# Side-chain swaps in a minibinder against an archaeal DUF86 protein

The target was a DUF86 domain-containing protein from Archaea.

Target sequence: MPVDPALVRARISDVRLSVNELRRLTSRPFSELDVDQRYSMRYNLIALVESLVSLCTHLCMEAYGKTPTSYREAIKCVAERLTLSCVKDLQALVGFRNLLIHRYWTVDDERVYREILDDFKCVEEFLYAVEEAFTR

Starting minibinder: SEEENEEIADIAFDILYEYFNDDDYDEALDFVLYMLKLLKEAGADPEAIESLANFAISEFVGDEEAVSKIREELQ

The two are predicted to dock like this:
């Protein structure tokens, strides 16, 4: 069953909105971020994960005919079929998003900043793979 | 003490985070059920206990049996 490339491009665009803002926020040293920028960083990390899961859920169902049972399974469903080398890193973002939502006052902003820096490469590789497979 | 109970709860979040990252879901479920009981018996802040339970539930989305067990323990 062919997936609509325009719909996939729109969902990739949603993920890239958050990625681009996070790149801007982390382009400066952590010590230079003010309180509003630190809140924006947390918001955009949560938004990134949510849009990534939405994209993966859509593709898992529409391209592969499977209904994922969790956010981590939605990512695995798509990322493994696209042979992404860093599937575990992508899945760990779900766990980190859940920490931010449920225990936000104990996760310090520097830990958030470093998590974002560590995961940019994997997110970009995944988006490229999805774009190549489903919109070309 | 209240501070000690909060520190124990924070450590529990980190242990659960690692279990889920390692795909150790059965261990994570056993651990959170144990920790909820332990924190309740120690008189920990109900909001901290509920936050820990909700964190685990967010990882078990789509597993109604696990979610039900966690909710029963919370009561």

All structures and outcomes described here were computed, and none was measured in an experiment.

## 1. F13Q

The starting design served as the first reference. In its first helix, F13 lay against target L99, H102 and R103 and was swapped for glutamine. Predicted affinity fell. Q13 kept only the R103 contact, although binder S51 gained a hydrogen bond to the backbone of target H102. The aromatic ring probably covered this patch better than a narrow, polar side chain.

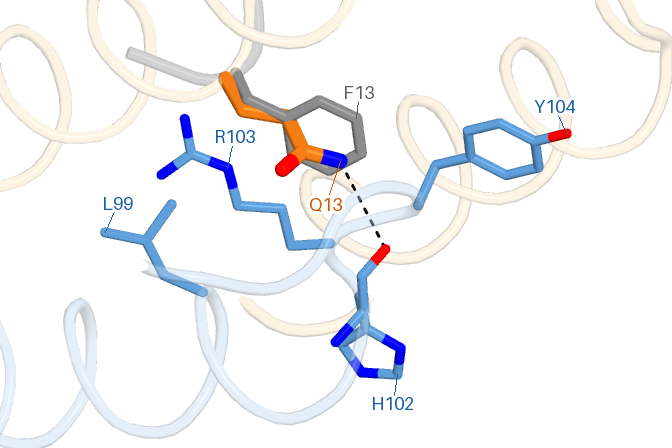
F13Q, with the old side chain in gray, the new one in orange, and target L99, H102, R103 and Y104 in blue. Here and below, any dashes link polar atoms that lie close in one sampled model; the discussion ignores those that don't recur across predictions.

## 2. D10S

Serine replaced D10, a helix 1 residue that formed a salt bridge with target R103 and touched T106. The variant was about level with the reference by the score and was not kept. S10 hydrogen-bonded to R103, which may have compensated for the lost charge pair.

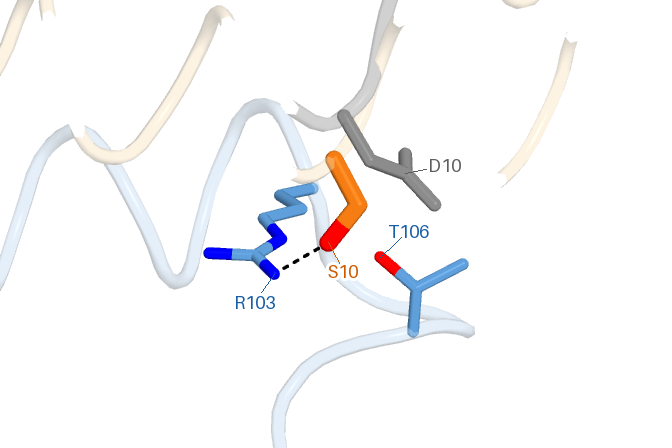
D10S beside target R103 and T106.

## 3. F55N

In binder helix 3, F55 rested on target N98, L99 and H102. With asparagine in its place, predicted affinity was far lower. No reliable complex emerged, suggesting that a small amide could not replace the ring's broad hydrophobic surface.

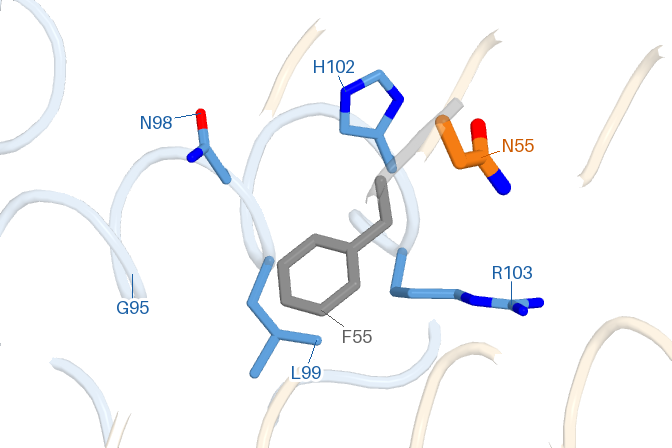
F55N with target G95, N98, L99, H102 and R103.

## 4. N5F

N5, in binder helix 1, had no consistent contact with the target and was swapped for phenylalanine. Predicted affinity rose, and this variant became the reference.

F5 only grazed target W105. Elsewhere, binder E6 met W105, binder D45 hydrogen-bonded to target Y104, and binder E47 touched Y104, while binder D10 lost contact with target T106. The benefit may have been indirect, arising from how the binder settled against this aromatic loop.

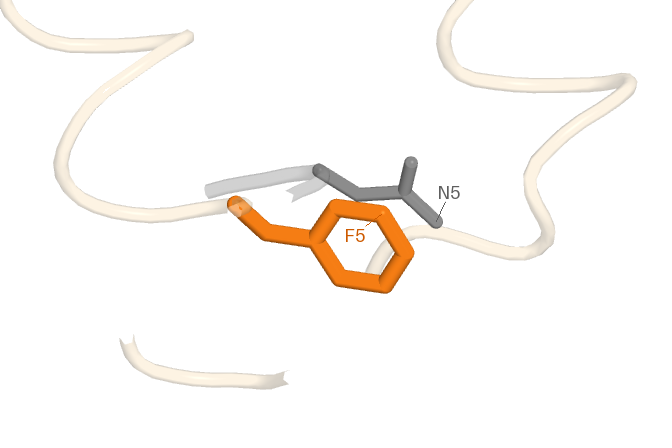
N5F, with no target residue near enough to be drawn.

## 5. D14Q

Glutamine replaced D14 of helix 1, which formed salt bridges with target R103 and R111. The swap was computed to be unfavorable. Q14 made only a hydrogen bond to R111, so a negative charge probably suited these arginines better.

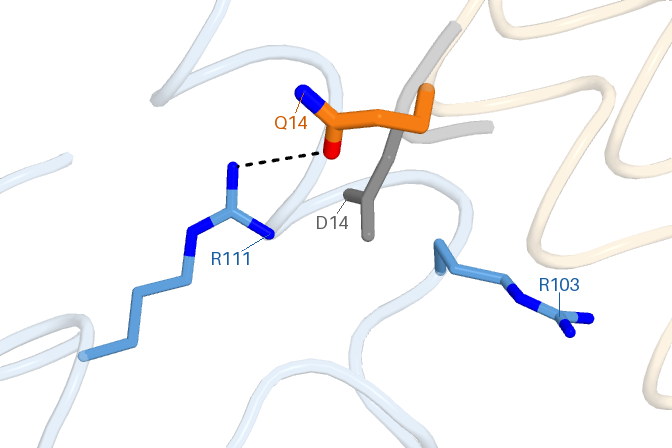
D14Q with target R103 and R111.

## 6. D23M

The binder's loop residue D23, paired in a salt bridge with target K88, was changed to methionine. By the model, this variant was much less likely to bind. It could not be placed with confidence, perhaps because the charge pair had anchored this edge of the interface.

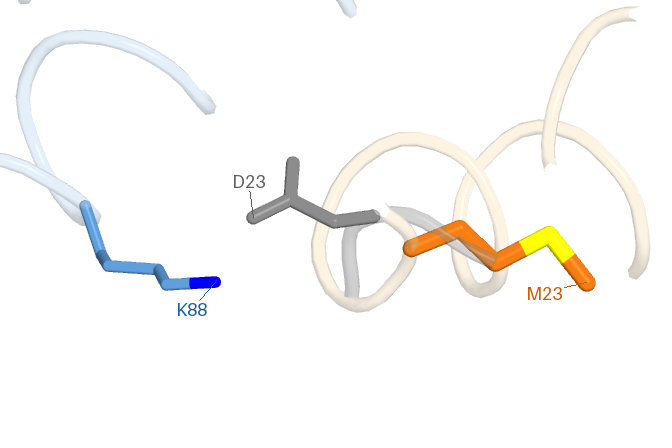
D23M near target K88.

## 7. D10N

Binder D10 now engaged target R103 through packing, a salt bridge and a backbone hydrogen bond. Swapping it for asparagine left predicted affinity essentially unchanged, and the reference stood. N10 still lay against R103 and hydrogen-bonded to it, again suggesting that a neutral polar group sufficed in this setting.

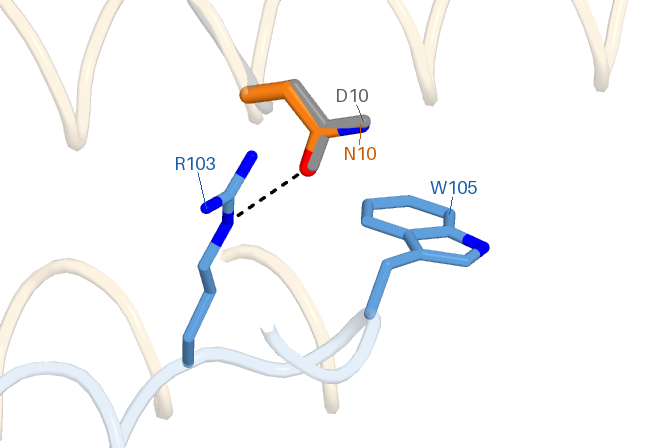
D10N beside target R103 and W105.

## 8. N21S

N21 in helix 1 hydrogen-bonded to target R72 and touched A92. When it became serine, predicted affinity fell sharply. The model found no dependable binding arrangement. Serine can also form hydrogen bonds, but may have been too short to reach these partners.

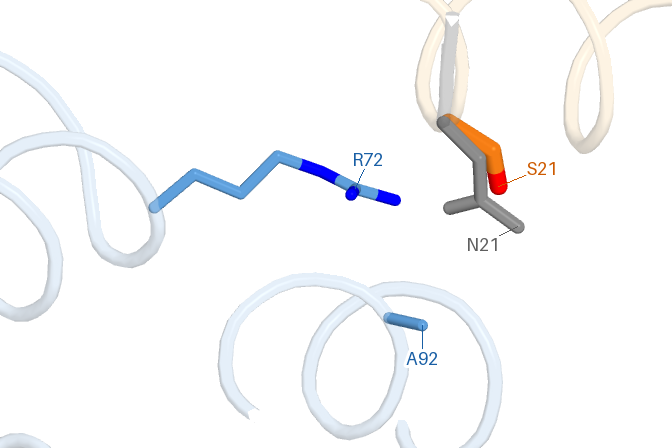
N21S with target R72 and A92.

## 9. S58Q

Glutamine took the place of S58, a helix 3 residue hydrogen-bonded to target N98. The swap was computed to be roughly neutral and was set aside. Q58 leaned on target N98 and H102 and hydrogen-bonded to the latter, while binder N54 lost its H102 contact. The gains and losses may have cancelled.

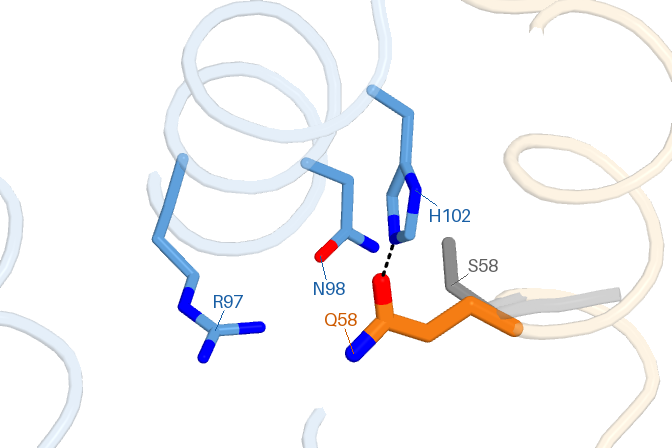
S58Q with target R97, N98 and H102.

## 10. F55M

Binder F55, seated on target N98, L99 and H102, was this time swapped for methionine. The variant was far inferior by the score and had no trustworthy docked structure. Taken with F55N, this suggested that the site needed the size and flat shape of the ring, beyond hydrophobicity alone.

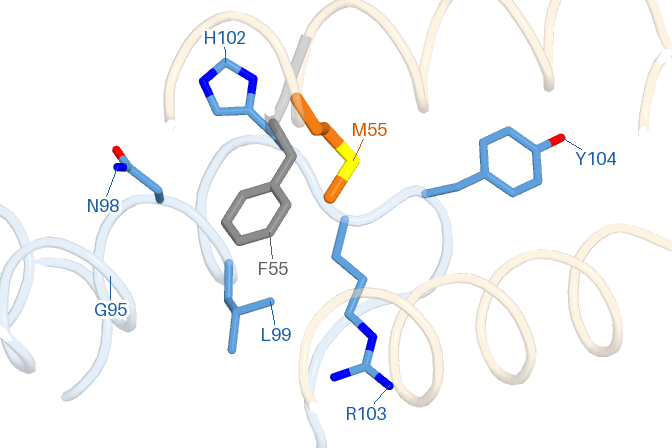
F55M laid onto the earlier design's pose, with target G95, N98, L99, H102, R103 and Y104.

## 11. N54H

Histidine replaced N54 of helix 3, which touched target H102. Predicted affinity was lower than for the reference. H54 touched the same residue, so the contacts did not explain the decline.

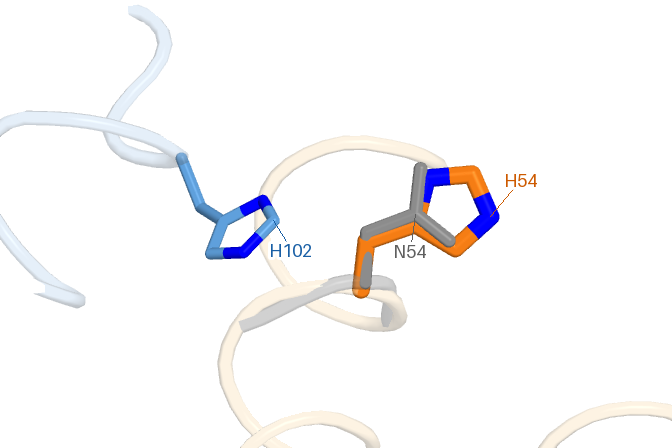
N54H next to target H102.

## 12. A48I

A48, in binder helix 3, sat against target Y104 and W105 and was enlarged to isoleucine. The swap was computed to be favorable and joined N5F in the reference.

I48 kept only the W105 contact. Binder F13 now also reached W105, and binder D10 hydrogen-bonded to it. Binder S51 gained a hydrogen bond to the backbone of target H102, while binder D45 lost its bond to Y104. The branched hydrophobic side chain probably helped form a snugger seat for the tryptophan.

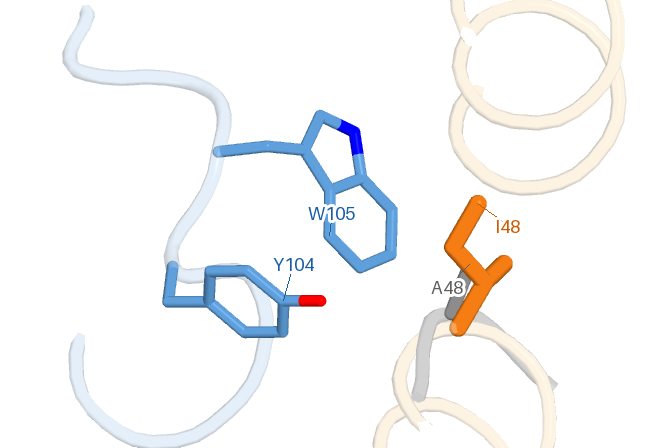
A48I with target Y104 and W105.

## 13. D10S

Serine was tried again at binder D10, which now touched and hydrogen-bonded to target W105, besides making its salt bridge and backbone hydrogen bond with R103. The model rated this variant less likely to bind. S10 retained only packing against W105.

Unlike the earlier serine and asparagine variants, it made no hydrogen bond to R103. Aspartate had apparently become more valuable as its contacts grew, so the same swap could fare differently in a different background.

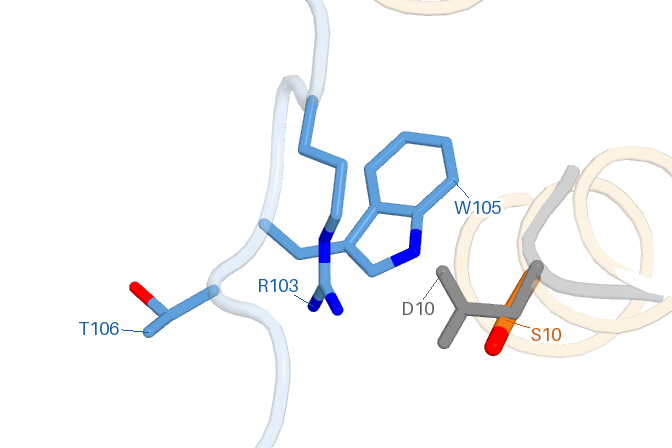
D10S with target R103, W105 and T106.

## 14. V61Q

V61, in a binder loop, only brushed target T69 and S70 and was swapped for glutamine. Predicted affinity was higher, and the swap was carried into the reference.

Q61 nestled against target S70 and Y71 and hydrogen-bonded to the Y71 backbone. Its neighbor G62 gained a backbone-to-backbone hydrogen bond with target T69. Glutamine's length and amide tip likely let it engage a main-chain group that valine's side chain could not.

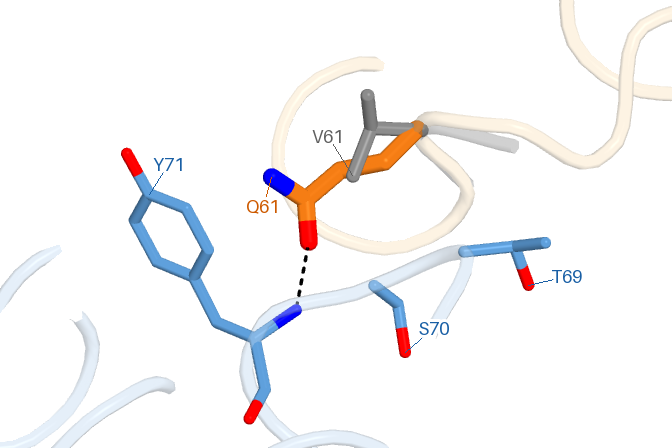
V61Q beside target T69, S70 and Y71.

## 15. E47Y

Tyrosine replaced E47 of helix 3, which made glancing contact with target Y104. Predicted affinity scarcely moved, and the reference was retained. Y47 lay against target W105 instead, apparently trading one peripheral contact for another.

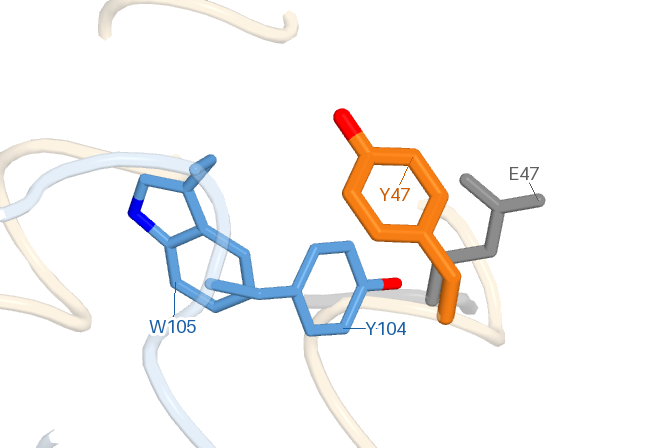
E47Y with target Y104 and W105.

## 16. F31Y

F31 in binder helix 2 made no persistent target contact and was changed to tyrosine. By the model, the variant was about as likely to bind as the reference, which stayed in place. Y31 also lacked a regular partner on the target, which probably explained why the added hydroxyl mattered little.

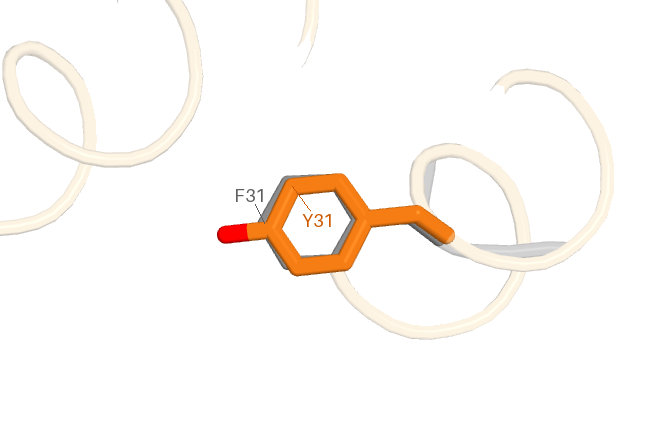
F31Y, with no target residue close enough to show.

## The resulting design

The best design combined N5F, A48I and V61Q. It was far superior to the start by the score, and its interface was predicted with confidence.

Final sequence: SEEEFEEIADIAFDILYEYFNDDDYDEALDFVLYMLKLLKEAGADPEIIESLANFAISEFQGDEEAVSKIREELQ

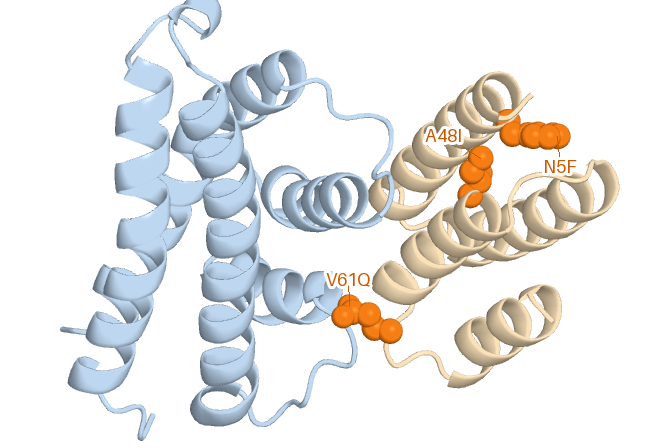
The whole final complex, with the target in pale blue, the binder in pale orange, and side chains that differ from the start as orange spheres.

## What the target wants from a binder

The predictions favored aromatic rings at binder positions 13 and 55, covering the target's helical surface around L99 and H102. Binder Y17 extended this cover over target G95 and F96, but was never varied. At the target's W105 loop, they favored isoleucine over alanine at binder position 48, and phenylalanine at position 5, probably for an indirect reason.

Around this core, the model preferred polar groups of suitable charge and reach. Binder D14 paired with target R103 and R111, binder D23 with target K88, and binder N21 with target R72. Glutamine at binder position 61 reached the target's Y71 backbone, and aspartate was preferred to serine at position 10 once it linked target R103 and W105.

The swaps most to be avoided, by these predictions, were those that removed the binder's F55 ring, shortened N21 or made D23 hydrophobic. Smaller penalties followed F13Q, D14Q and N54H, while the larger side chains tried at binder positions 31, 47 and 58 brought no clear predicted gain.